Side-chain changes in a minibinder against an mRNA interferase

The target was an mRNA interferase from Gammaproteobacteria.

Target sequence: MVNQFDVVLIDLNPTVGAEINKTRPCVVISPDDINQHLRTVIIAPLTSTPRGWPFRPVVQGSKVKSEVAIDQMRAVDKNRIIKKLGQLTAIESNLVASVVKEFFE

Starting minibinder: MSVKEMKREAYIRLFAQGGTEELFPLILYIMKDSSKESKERVKNNLVDVFEALGDDENKDIIKSKLEKMIAQ

All structures and binding outcomes described here were computed, and none was measured.

The first variant made the change R13V in the binder's first helix, where the arginine only grazed target D71. Predicted binding was unchanged, and the starting design remained the running best. Valine made no lasting contact, so the arginine had probably contributed little.

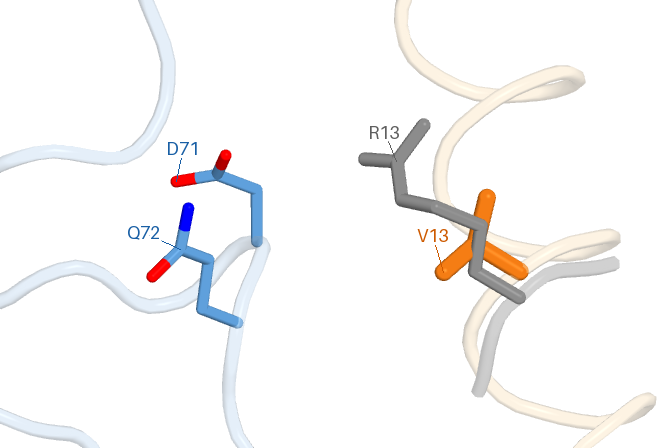
R13V beside target D71 and Q72, with the old side chain in gray, the new one in orange and target residues in blue. Only one of the repeated predictions is pictured each time, with dashes for its possible hydrogen bonds; a bond that most other predictions lack is treated as absent in the text.

I30R replaced a second-helix isoleucine that rested against target K101 and F104. This variant ranked worse. Arginine kept the K101 contact and hydrogen-bonded to the target A97 backbone, but left F104, while binder L14 and L26 also lost hydrophobic contacts. The new bond apparently did not repay the disturbed packing.

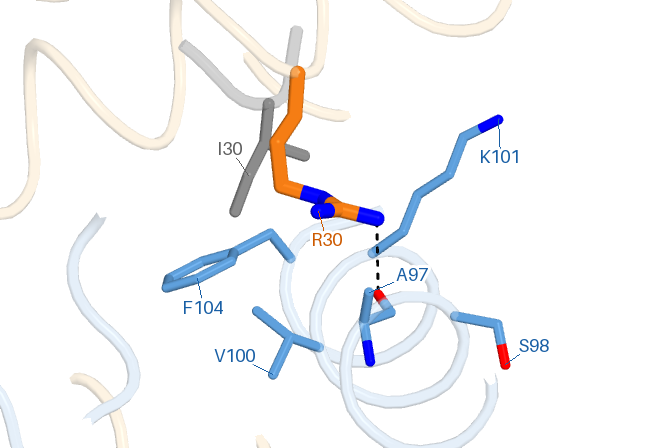
I30R with target A97, K101 and F104.

K7E reversed the charge of a first-helix lysine that lay against target F55 and F103 and hydrogen-bonded to the backbone of E102 and E105. The ranking held steady, and the change was not kept. Glutamate retained only the F55 contact, but gains elsewhere, including a hydrogen bond from binder S38 to target E105, may have compensated.

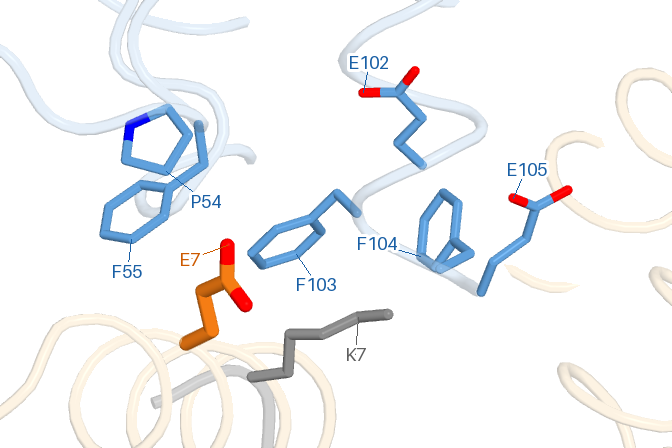
K7E with target F55, E102, F103 and E105.

I30A shortened the isoleucine beside target K101 and F104. The variant performed like the running best in silico and was set aside. Alanine only brushed K101, which suggested that the earlier arginine had suffered from its own charge or length more than from the absence of isoleucine.

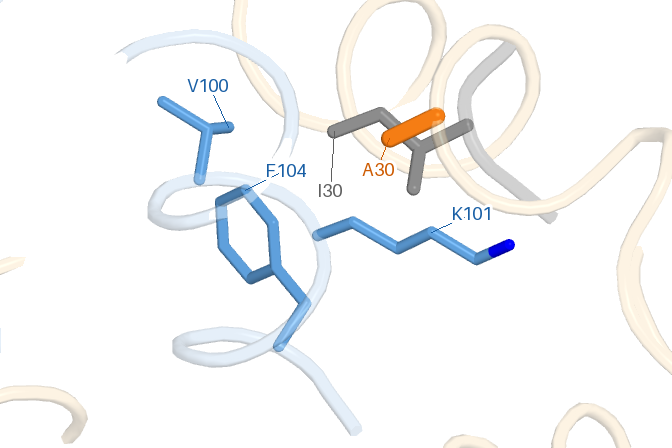
I30A near target V100, K101 and F104.

Q17N trimmed a first-helix glutamine in faint contact with target R74. With predicted binding unchanged, glutamine stayed. Asparagine found no stable partner, although binder R13 gained a hydrogen bond to the target D71 backbone. The original contact seemed dispensable.

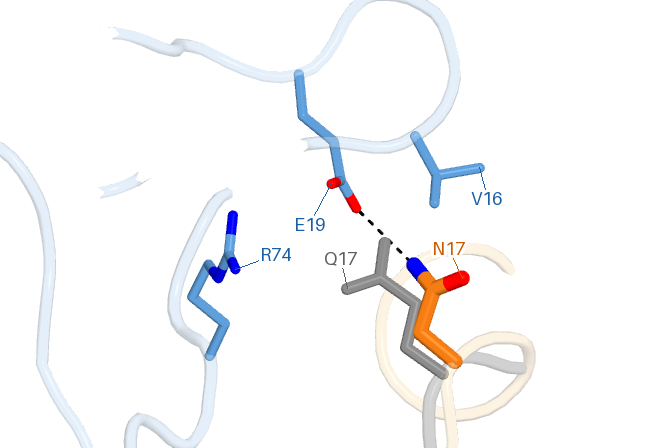
Q17N near target V16, E19 and R74.

The next variant combined Y11F, R13E and L14F in the first helix with Y29M in the second. Binder Y11 had packed against target F103 and F104 and hydrogen-bonded to their backbone. Binder R13 had grazed target D71, L14 had touched target M73 and F104, and Y29 had met target P31. The combination ranked about the same and was not adopted. Binder F11 kept the aromatic packing without the hydrogen bonds, F14 met target M73 and R74, M29 stayed on target P31, and E13 was free. Preserved nonpolar contact may have been enough.

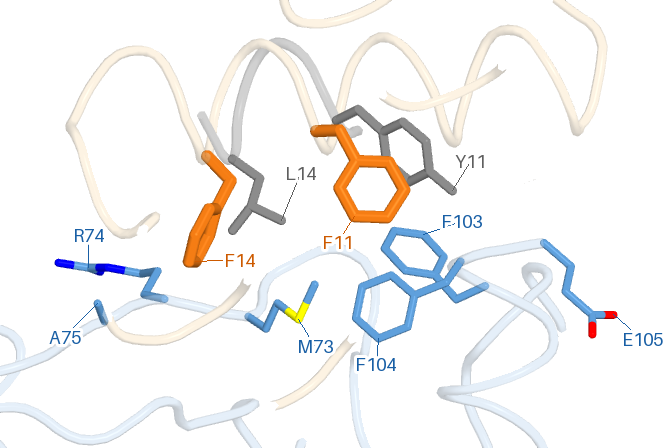
Y11F and L14F with target M73, R74, F103 and F104.

R13N put a neutral amide in place of the arginine near target D71. It left predicted binding unchanged, so the running best stood. Like valine, asparagine made no steady contact, consistent with a tolerant position at the rim.

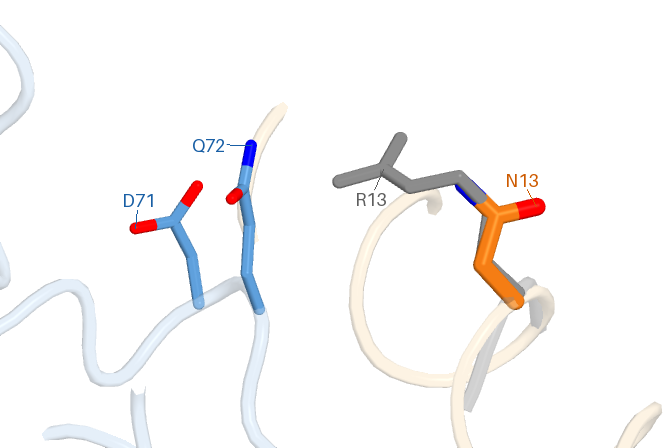
R13N beside target D71 and Q72.

M31F exchanged a second-helix methionine that touched target E105. The variant outperformed the starting design in silico and became the running best. Phenylalanine reached target K101 and F104 as well as E105. In the binder's third helix, S38 and N45 gained hydrogen bonds to target E105, and R41 formed a salt bridge with it. The broad, rigid ring probably filled this site better and helped seat the target's C-terminus against those polar groups.

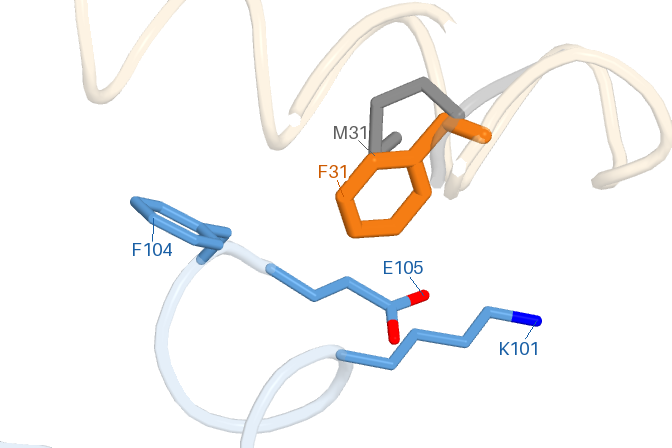
M31F with target K101, F104 and E105.

On that background came Y11D, E22I, I27Y and N45Y. Binder Y11 and I27 had both contacted target F104, and binder N45 had bonded to the target E105 backbone. Binder E22, in the second helix, had lain across target L38, T40, I42 and A75, hydrogen-bonding to T40. Predicted binding was sharply reduced. The binder could not be placed reliably, leaving no new contacts to interpret. Charge and extra bulk beside target F104 were plausible causes, but no single change could be blamed.

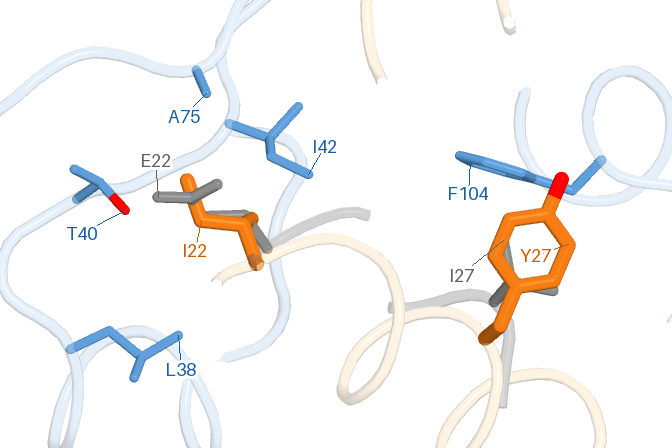
E22I and I27Y with target L38, T40, I42, A75 and F104.

M6W, A10Y, L14M and Q17D all fell in the first helix. The methionine had touched target W53 and P54, the alanine target D71 and F103, and the leucine target M73 and F104, while the glutamine had bonded to the M73 backbone. The set underperformed in silico. Tryptophan extended to target F55 and D71 and tyrosine kept alanine's partners, but binder M14 hardly reached target M73 and binder D17 lost the hydrogen bond. The losses around M73 may have outweighed the added aromatic surface.

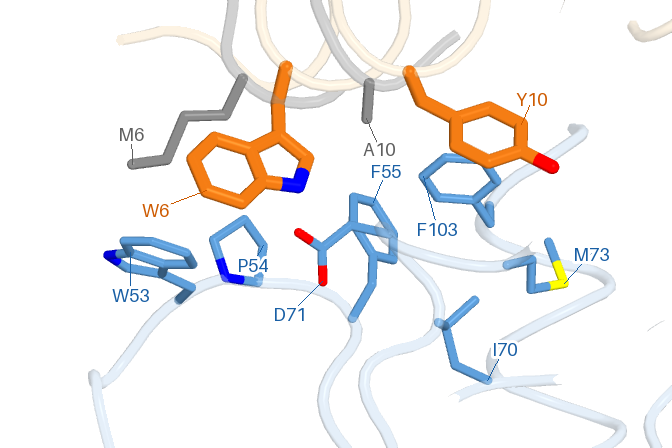
M6W and A10Y with target W53, P54, F55, D71 and F103.

Another variant joined R13N, L14F, E21Q and F31D. Binder R13 and E21 had skimmed target D71 and L38, respectively. Binder L14 had sat on target M73 and F104, and F31 on target K101, F104 and E105. It ranked far worse. Binder F14 met target I42, M73 and R74, while the other new side chains made no steady contact. Since R13N and L14F had been tolerated earlier, F31D was the likeliest cause, though untested alone: it removed the ring and put a negative charge near acidic target E105.

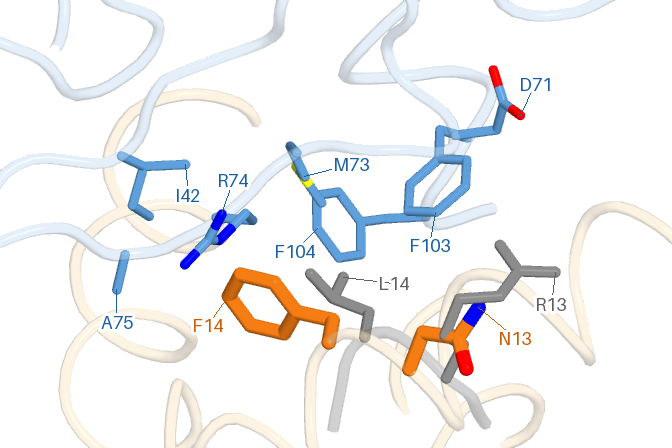
L14F and R13N with target I42, D71, M73 and R74.

L26F enlarged a second-helix leucine that packed against target I42. Predicted binding stayed about the same, and leucine remained in the running best. The ring spread over target I29, S30, P31, I42, V100 and F104, so a wider footprint did not by itself raise the ranking.

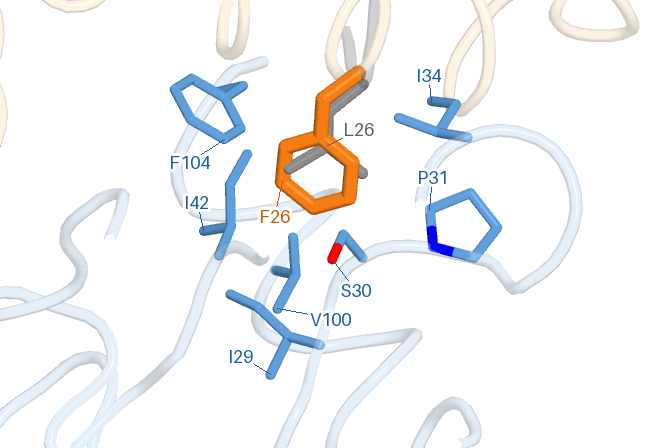
L26F among target I29, S30, P31, I42, V100 and F104.

L26F was then combined with R13K, F50L and K65E. Binder L26 had touched target I42 and R13 had grazed target D71, whereas binder F50 and K65, in the third and fourth helices, had no stable target contact. This variant ranked better, and all four changes were carried forward. Only F26 among the new residues engaged the target, covering its I29, S30, P31, I42, M73 and V100. Binder A10 gained contact with target F55, and binder L23 with target M73, while binder E22 lost its bond to target T40. Because L26F alone had been neutral, the other changes presumably mattered, perhaps by adjusting how the helices packed, but the contacts did not show which.

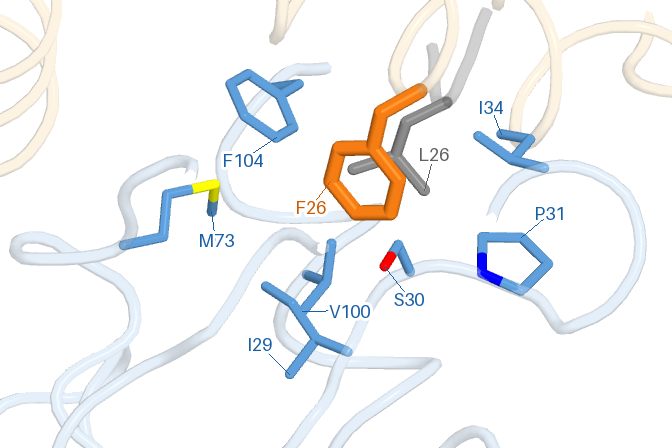
L26F among target I29, S30, P31, M73 and V100.

Y11R replaced the tyrosine that lay on target F103 and F104 and bonded to the F104 backbone. Predicted binding improved, making this the running best. Arginine still packed against both rings but bonded to the F103 backbone. Binder F15 and N45 gained contacts with target F104, and binder S34 bonded to target K101. Arginine's long stem probably preserved the packing, and its charge may have suited the nearby acidic C-terminus, although it formed no salt bridge.

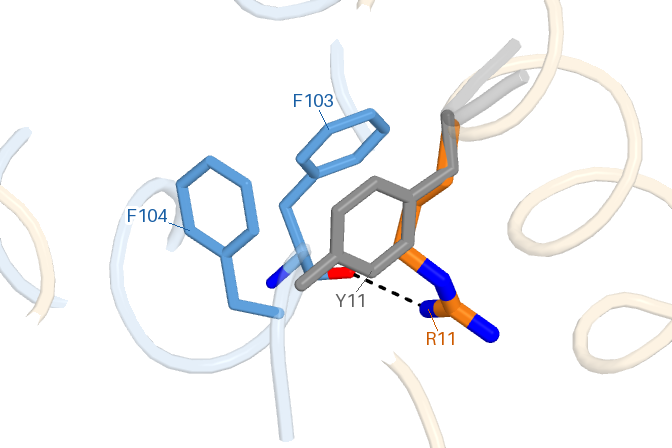
Y11R with target F103 and F104.

A10Y, I27K, I30F and V42R were tried together. Binder A10 had touched target F55 and F103, I27 target F104, and third-helix V42 target E105, while binder I30 had lightly met target P31, V100 and K101. The variant underperformed by a wide margin in silico, and no dependable binding arrangement emerged. Crowding from the rings or a charge against target F104 could have been responsible, but these effects were not separated.

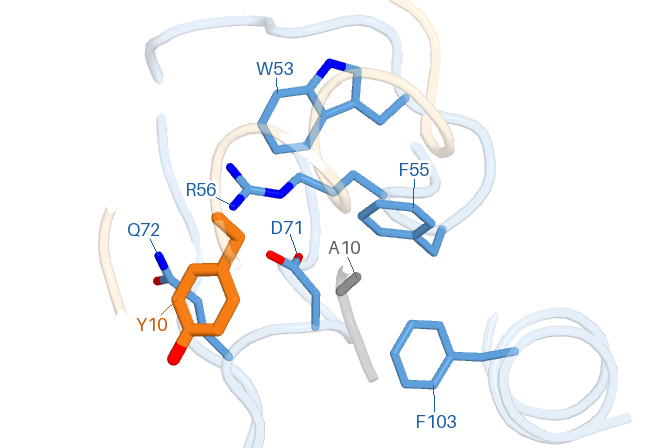
A10Y, with the variant laid onto the earlier design's pose, near target F55, D71 and F103.

L23K changed a second-helix leucine resting on target M73. It ranked far worse. Lysine made no steady contact, and the losses spread: binder F26 left target V100, S34 lost its bond to target K101, and R41 its salt bridge to target E105. The leucine appeared to be a hydrophobic support that helped position the wider interface.

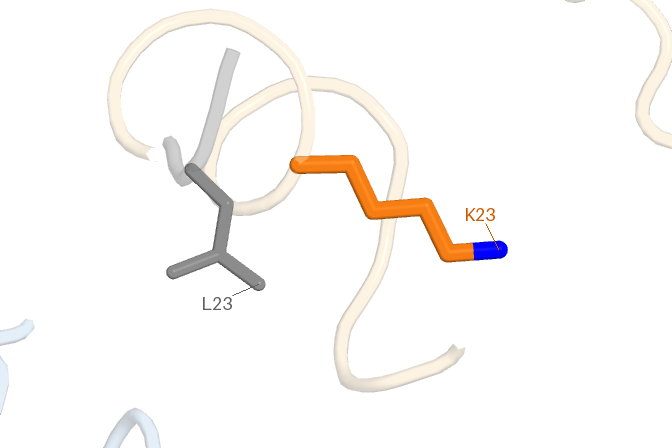
L23K, with the old binder laid onto the new pose and no target residue close enough to draw.

F15W, F26I, Y29F and S34N spanned the first two helices and the following loop. Binder F15 had touched target F104, F26 had covered the patch around target P31 and I42, and S34 had bonded to target K101. Binder Y29 had lain on target P31, D33 and I34, hydrogen-bonding to D33. Predicted binding was reduced. Binder W15 and N34 kept the earlier partners, but I26 reached only target I34 and I42, and binder F29 lacked the hydroxyl for the D33 bond. Either loss might have contributed.

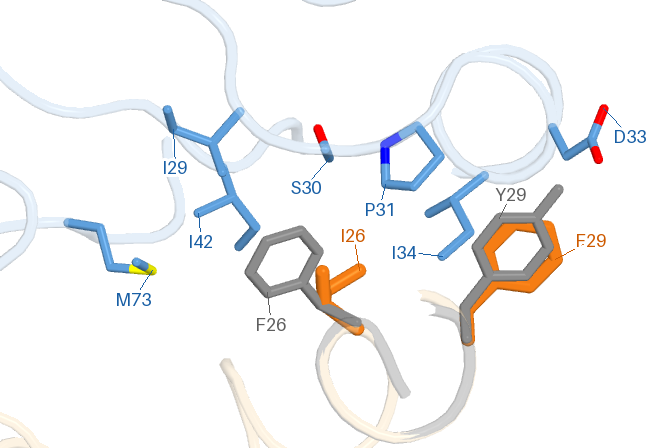
F26I and Y29F with target P31, D33, I34 and I42.

The best design overall carried Y11R, R13K, L26F, M31F, F50L and K65E. It ranked far better than the start, and its interface was predicted with confidence.

Final minibinder: MSVKEMKREARIKLFAQGGTEELFPFILYIFKDSSKESKERVKNNLVDVLEALGDDENKDIIKSELEKMIAQ

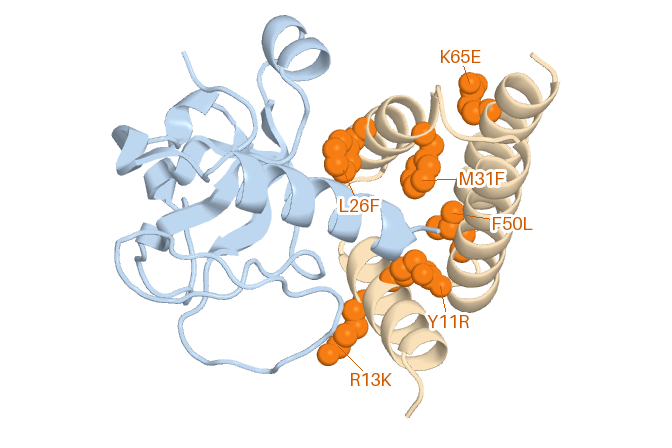
The final complex, with the target in pale blue, the binder in pale orange and side chains that differ from the start as orange spheres.

Taken together, the predictions favored a binder that covered target F55, M73, F103 and F104 with nonpolar surface. The clearest preferences were an aromatic ring at binder position 31, arginine at 11 to combine packing with a backbone hydrogen bond, and hydrophobic leucine over lysine at 23. Binder A10, L14, F26 and I27 filled out this core, though the evidence for them came from combined changes. Around it, binder S38, R41 and N45 gave target E105 polar partners, and binder Y29 bonded to target D33.

The predictions tolerated varied side chains at binder position 13, glutamate at 7 and alanine at 30. They disfavored positive charge at 23 and 30, and combinations that put aspartate at 11 or 31, tyrosine at 10, or lysine or tyrosine at 27.